# Fitting a minibinder to a YdhG-like domain-containing protein

The site on this YdhG-like domain-containing protein mixes basic side chains, tyrosine-rich strands and loops with exposed backbone. A binder must cover the nonpolar surface while replacing the hydrogen bonds that polar groups otherwise make with water. Every structure and binding outcome here is computed rather than measured.

Target sequence: MKLNDDVLGYLNTLDPKRKQDMVVLMELTHQITGYDPTLVGTILYFGHLTYKYKTGRSGVMPLVGISSRKQAITIYMSYDINQYEDLNLLGKYQTGKGCLYIKKTEDVSLDVLEELMRKAIKDTLALDFITVNEVNV

Starting minibinder, 65 residues: GNYLDTEKEEKFLKLFLKKYGKKLKKLGVNVEMIESVDDLDYAISSQPPEFFKYLKEVKEELKNQ

This is the structural model for those sequences.
């Protein structure tokens, strides 16, 4: 996994335990997606998607995103993961629309998280309003 | 270095969630976990277009403070 100066700088702002957990999740996401992280604002992007809804609204989102926040690590998975039964096996977490929130990697099964991420990626890429693009900021 | 926009970002986010957080929560957004404008932008990217209007309204309100 290749880390540019922006990503290294971001990681170096984190306390040691948060940095360790972020790196674990980044390595897992790199293994699943094949993308190196890029820092866009305050979110690490693993892949860049264009969405275009039938309403005409469009924009860019990560295939998978990761951020460090005060309350939790946020994993941005553009598909609604609340429908997956595997969520019951994950451990200690919160969810929102397209987001998974964990306080630390020990709170979850990384094997279950990998399965959830692979399912969410597959379902995201199957959406007819999604296009995979080259890396952009 | 200090980021001068951090206080402005926190004020914007607090005011937006005060006014429109209940609408976002009804749409499935975990508003309690929104800590950055980037989180807000991600959350509204899939929402009805009036949420972009709400962003503009809150930005204007803060200019008048």
């Amino acid at each position: 996994m290749k880390l540019n100066d922006d990503v290294l700088g971001y990681l170096n702002t984190l306390d040691p335990k948060r940095k360790q957990d972020m790196v674990v999740l980044m390595e897992l996401t790199h293994q699943i997606t094949g993308y190196d992280p890029t820092l866009v604002g305050t979110i690490l992007y693993f892949g860049h998607l264009t969405y275009k809804y039938k309403t005409g609204r469009s924009g860019v989102m990560p295939l998978v995103g990761i951020s460090s926040r005060k309350q939790a690590i946020t994993i941005y998975m553009s598909y609604d993961i609340n429908q997956y039964e595997d969520l019951n096996l994950l451990g200690k977490y919160q969810t929102g629309k397209g987001c998974l929130y964990i306080k630390k990697t020990e709170d979850v099964s990384l094997d279950v998280l990998e399965e959830l991420m692979r399912k969410a990626i597959k379902d995201t890429l199957a959406l007819d309003f999604i296009t995979v693009n080259e890396v952009n900021v | 270095g200090n980021y001068l926009d951090t206080e402005k970002e926190e004020k914007f986010l607090k005011l937006f969630l005060k006014k429109y957080g209940k609408k976002l929560k009804k749409l499935g957004v975990n508003v309690e976990m929104i800590e950055s404008v980037d989180d807000l932008d991600y959350a509204i990217s899939s929402q009805p277009p009036e949420f972009f209007k709400y962003l503009k309204e809150v930005k204007e309100e803060l200019k008048n403070q």

The starting binder meets the target mainly through its second helix and the preceding loop. Each variant is made from, and compared with, the best design so far. Residues belong to the binder unless assigned to the target.

## 1. M33I/Y42F

Loop residue M33 rests against target Q71 and Y101, and Y42, in helix 2, against target P62, Y76 and C99. Variant M33I/Y42F is predicted to be strongly affinity-lowering. No reliable complex emerges. Branching at position 33 or loss of the tyrosine hydroxyl could be responsible.

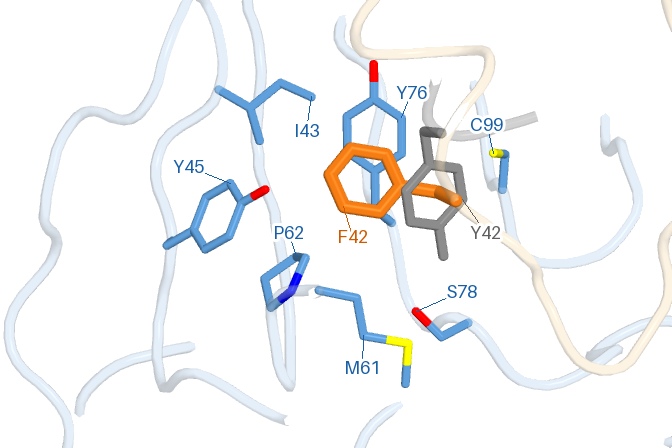
Y42F near target P62, Y76 and C99, with the old side chain gray, the new one orange and target residues blue. Each close-up shows one of several predicted models, with close polar atoms joined by dashes; the discussion ignores those that don't recur across predictions.

## 2. E35F/Y42W

Loop residue E35 lies along target R69, K70 and Q71, hydrogen-bonding to that stretch, while Y42 covers the patch around target Y76. The E35F/Y42W mutant is expected to bind far less avidly than the starting design. Its placement is uncertain. Phenylalanine cannot reproduce the carboxylate's hydrogen bonds, and tryptophan may be too bulky.

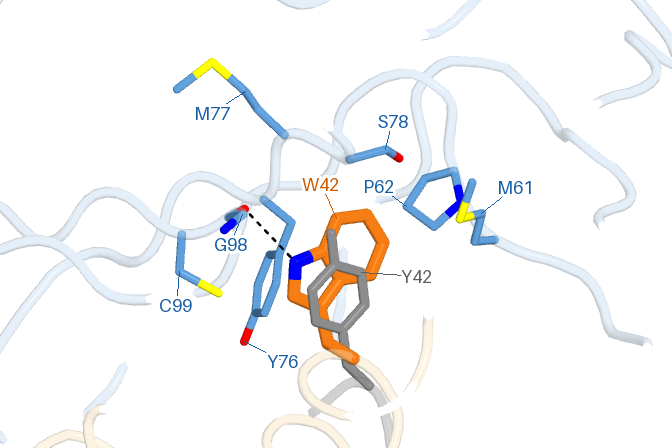
Y42W among target M61, P62, Y76 and C99.

## 3. E35D/D38E

E35 hydrogen-bonds to target K70 and Q71; D38, in helix 2, bonds to target T42 and touches target I43. The modelled interface after E35D/D38E is less stable. D35 keeps target Q71 but loses K70, while E38 gains a salt bridge to target R69 but leaves I43. Since charge is conserved, side-chain reach probably matters.

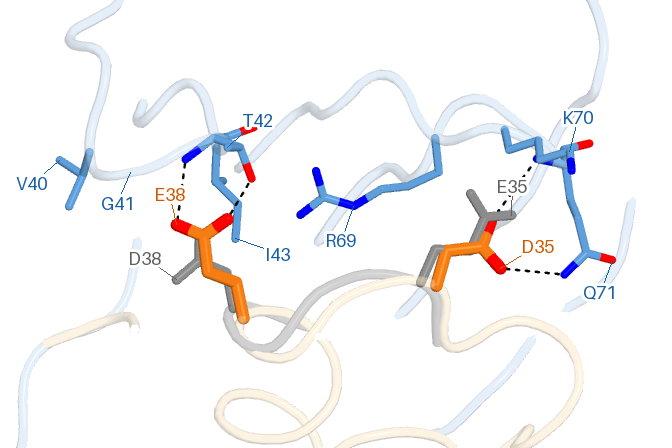
D38E and E35D beside target T42, R69, K70 and Q71.

## 4. S36D/K59M

Loop residue S36 hydrogen-bonds to target T42, whereas K59, in helix 3, makes no lasting contact. The predicted outcome of S36D/K59M is a gain in binding, and both mutations are carried forward. D36 retains the hydrogen bond and adds a salt bridge to target R69, while M59 stays off the interface. Charge pairing is a plausible cause, although neither mutation is tested alone.

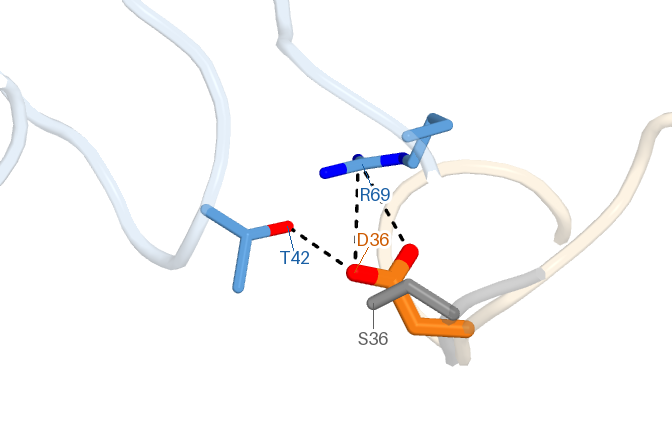
S36D with target T42 and R69.

## 5. I44E

I44, in helix 2, hydrogen-bonds through its backbone to target R57. Predicted engagement of the target by the I44E variant wanes sharply. The backbone bond survives, but D36 loses its salt bridge to target R69. These contacts hardly explain so large a loss; a charge here may disturb the binder's own hydrophobic packing.

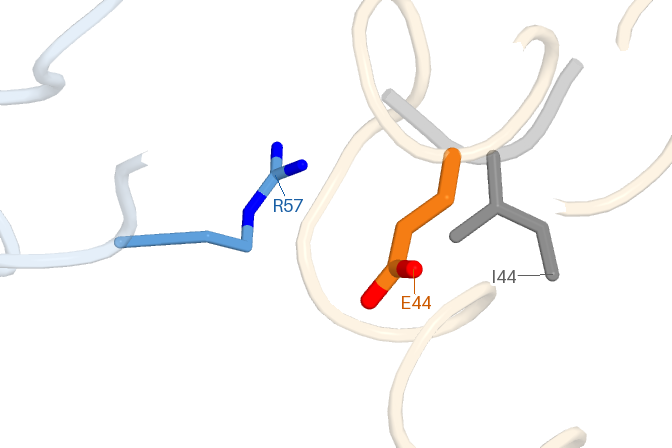
I44E next to target R57.

## 6. P49K/F52Y

In helix 3, P49 grazes target T55 and R57, and F52 leans on that same arginine. Variant P49K/F52Y is computed to lower affinity greatly. No dependable binding mode is found. The target arginine might repel lysine, or the helix might need proline at its start or tolerate the added hydroxyl poorly.

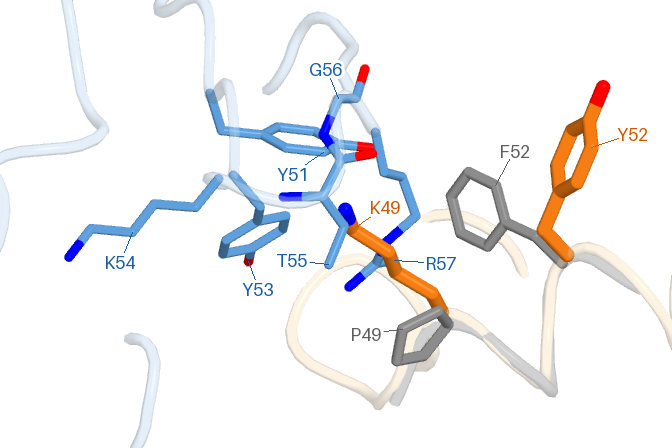
F52Y and P49K laid onto the earlier design's pose, near target Y51, Y53, T55 and R57.

## 7. L24M

L24, in helix 1, has no persistent target partner. The L24M mutant is expected to bind about as well as the best design so far and is not retained. Methionine also makes no steady contact, consistent with a conservative exchange outside the interface.

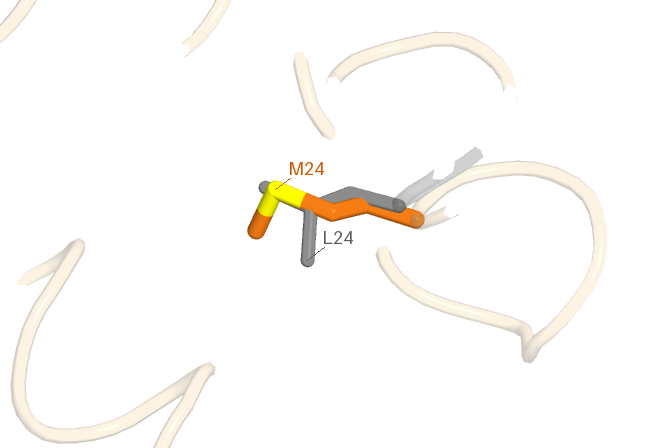
L24M, with no target residue close enough to draw.

## 8. P48V

P48 links helices 2 and 3 without steadily touching the target. The modelled interface after P48V is more stable, and the mutation is kept. Valine finds no partner itself, but Q47, P49 and F52 gain packing against target K97, Y53 and Y51, respectively. Removing proline's backbone constraint may let these neighbours settle closer.

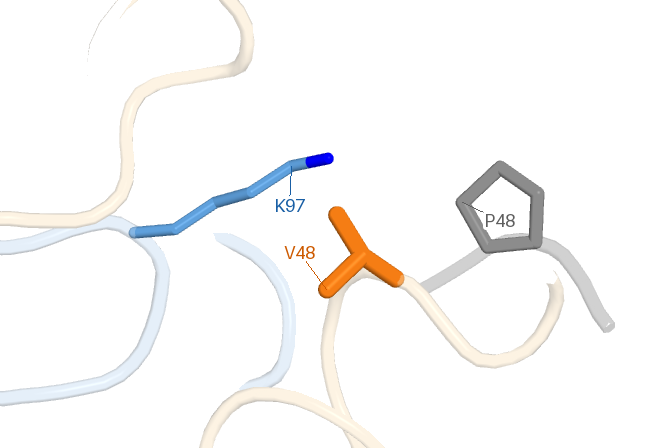
P48V near target K97, with the old binder laid onto the new pose.

## 9. E32R/Q47K

Loop residue E32 makes a backbone hydrogen bond to target Q71, and Q47, ending helix 2, lies against target K97 and G98. The predicted outcome of E32R/Q47K is a large loss of binding. The binder cannot be placed with confidence. Both mutations add positive charge near basic target loops, making repulsion a reasonable inference.

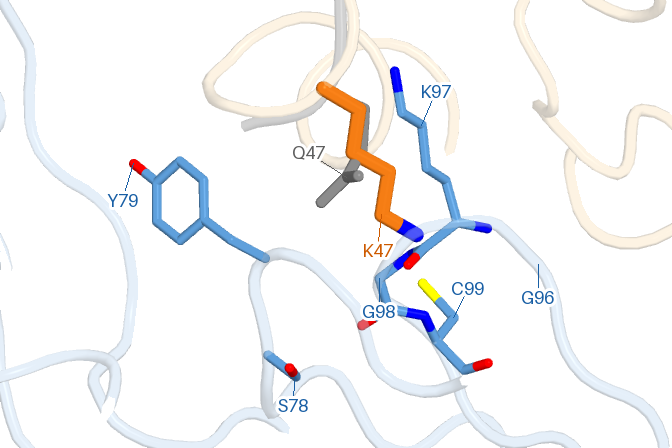
Q47K laid onto the earlier design's pose, beside target Y79, K97 and G98.

## 10. D39S/P49L

D39, in helix 2, forms a salt bridge with target R69 and a hydrogen bond with target Y76; P49 touches target Y53. Computed engagement by the D39S/P49L variant falls steeply. The binder shifts: S39 only brushes the former partners, L49 meets target F129, and S45 and S46 lose contacts with target Y53 and Y79. Losing either the carboxylate or the proline could unseat it.

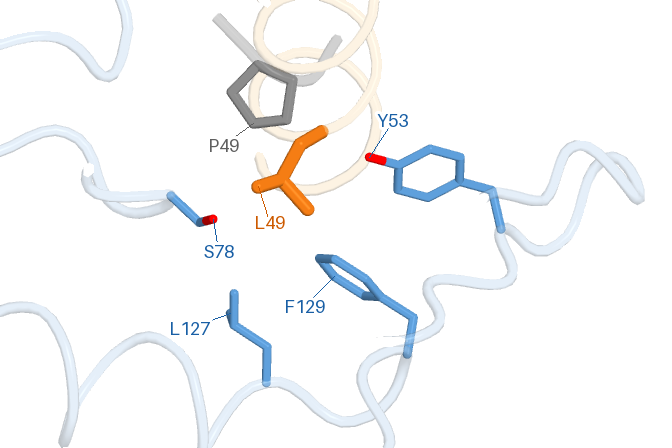
P49L near target Y53 and F129, with the old binder laid onto the new pose.

## 11. Y3F

Y3, in helix 1, makes no sustained target contact. Variant Y3F is predicted to be roughly affinity-preserving and is not adopted. F3 is equally uninvolved, suggesting that this hydroxyl is dispensable.

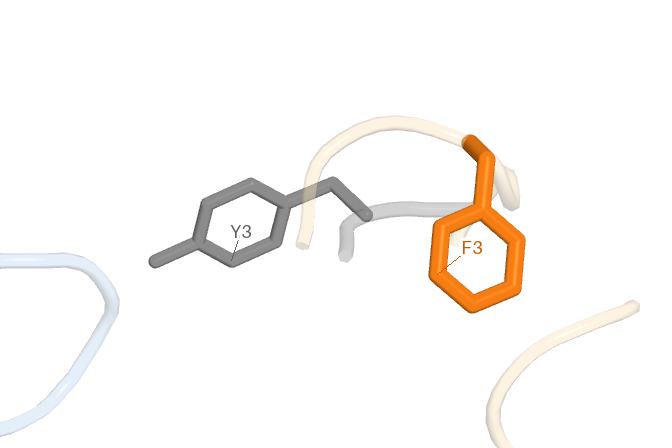
Y3F, with the old binder laid onto the new pose and no target residue near enough to draw.

## 12. D36E/D39E

D36 and D39 both pair with target R69 and hydrogen-bond to target T42 and Y76, respectively. The D36E/D39E mutant is expected to bind less avidly than the best design so far. E39 preserves its bonds and D38 gains a bridge to target R69, but E36 loses its polar interactions and E35 loses a hydrogen bond to target Q71. The longer acids probably fit this network less well.

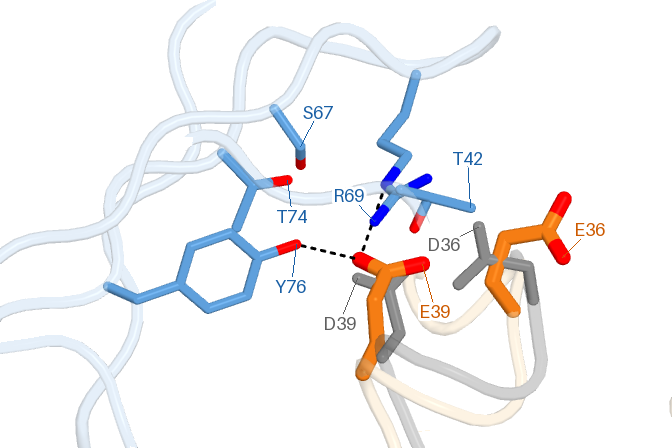
D39E and D36E around target T42, R69 and Y76.

## 13. L24M/S46V

L24 lies off the interface, while S46, in helix 2, touches target M61 and Y79. The modelled interface after L24M/S46V is more stable, and both mutations are carried forward. V46 contacts target M61 and S78; N30 and Q47 gain hydrogen bonds to target Q94 and G96, although F52 leaves target Y51. Because L24M alone changed little earlier, valine is the likelier contributor, perhaps by offering the target methionine a nonpolar surface.

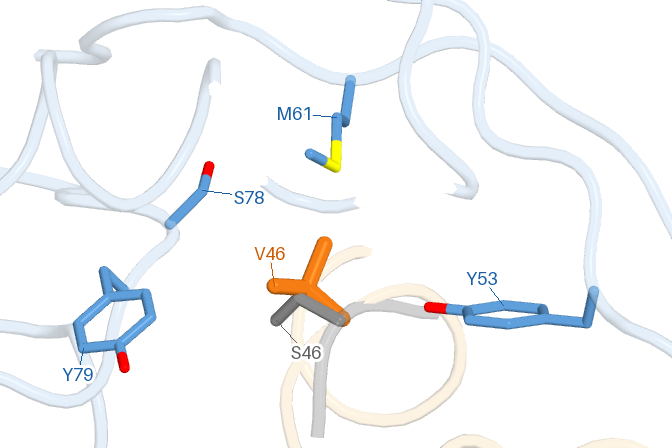
S46V among target Y53, M61, S78 and Y79.

## 14. L27Q/Q47E

L27, in helix 1, skims target K97, while Q47 hydrogen-bonds to target G96 and K97. The predicted outcome of L27Q/Q47E is a gain in binding, and both mutations are kept. Q27 remains peripheral, whereas the E47 side chain bonds to the backbone of target K97 and G98. A carboxylate plausibly suits backbone amides beside a lysine, though Q27 may also contribute.

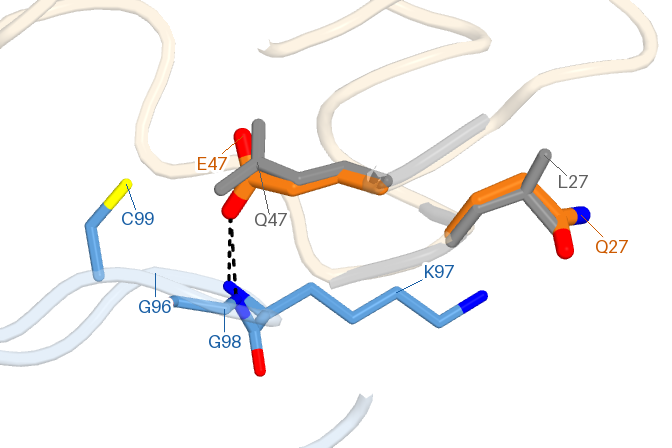
Q47E and L27Q beside target G96, K97 and G98.

## 15. D36L/V46H

D36 bonds to target T42 and R69, and V46 now sits against target M61 and Y79. Predicted engagement by the D36L/V46H variant weakens greatly. No convincing arrangement is obtained. Leucine cannot form the aspartate's polar bonds, and histidine may be too large or polar for position 46.

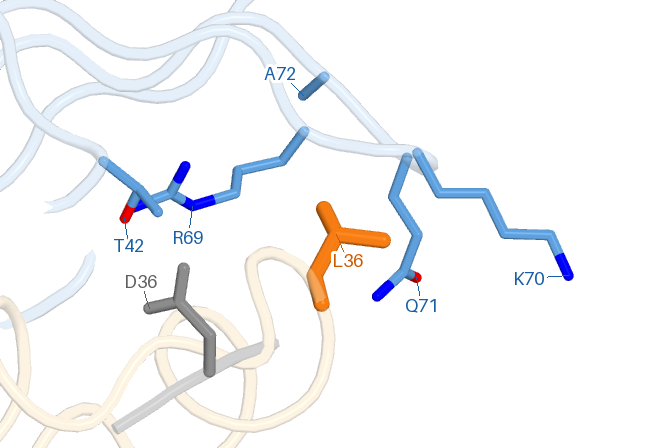
D36L laid onto the earlier design's pose, near target T42 and R69.

## 16. E35L/E47A

E35 hydrogen-bonds to the target backbone at K70 and Q71, and E47 does so at target K97 and G98. Variant E35L/E47A is predicted to be strongly affinity-lowering. Its bound orientation is unresolved, plausibly because neither nonpolar replacement can satisfy those backbone groups.

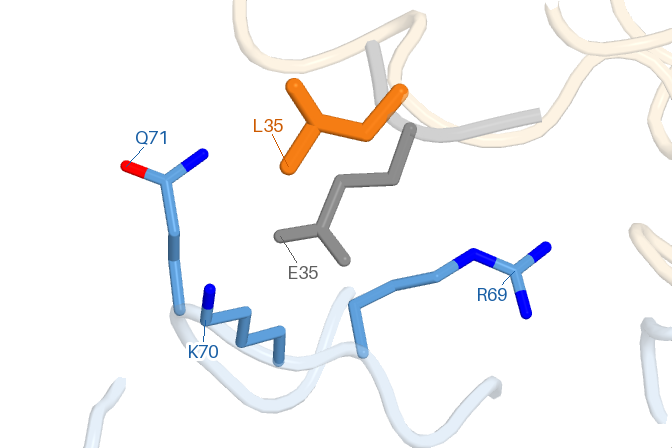
E35L laid onto the earlier design's pose, beside target R69, K70 and Q71.

## What the target asks of a binder

The best design overall is variant 14, carrying L24M/L27Q/S36D/S46V/Q47E/P48V/K59M. It is predicted to bind far better than the start, with a confidently modelled interface.

Final sequence: GNYLDTEKEEKFLKLFLKKYGKKMKKQGVNVEMIEDVDDLDYAISVEVPEFFKYLKEVMEELKNQ

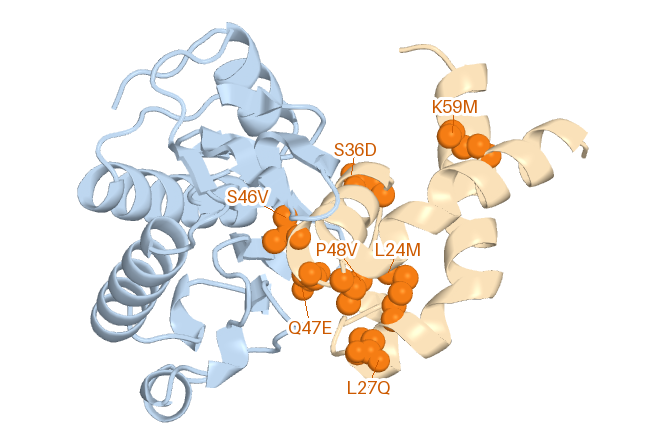
The final complex, with the target pale blue, the binder pale orange and side chains that differ from the start as orange spheres.

The predictions favor an acidic binder face with well-matched side-chain lengths. E35 and E47 hydrogen-bond to the backbone of the target's K70 and K97 loops, while aspartates at 36, 38 and 39 together engage target T42, R69 and Y76. Beside this network, they favor methionine at 33 against target Y101, tyrosine at 42 against target P62 and Y76, and a small nonpolar residue at 46 against target M61. Valine is preferred to proline at 48, with I44, P49 and F52 retained.

The predictions disfavor removing or resizing the interface acids, adding positive charge near the target's basic residues, and placing an acid at 44. Most of these preferences come from paired mutations, so they describe combinations more securely than individual residues.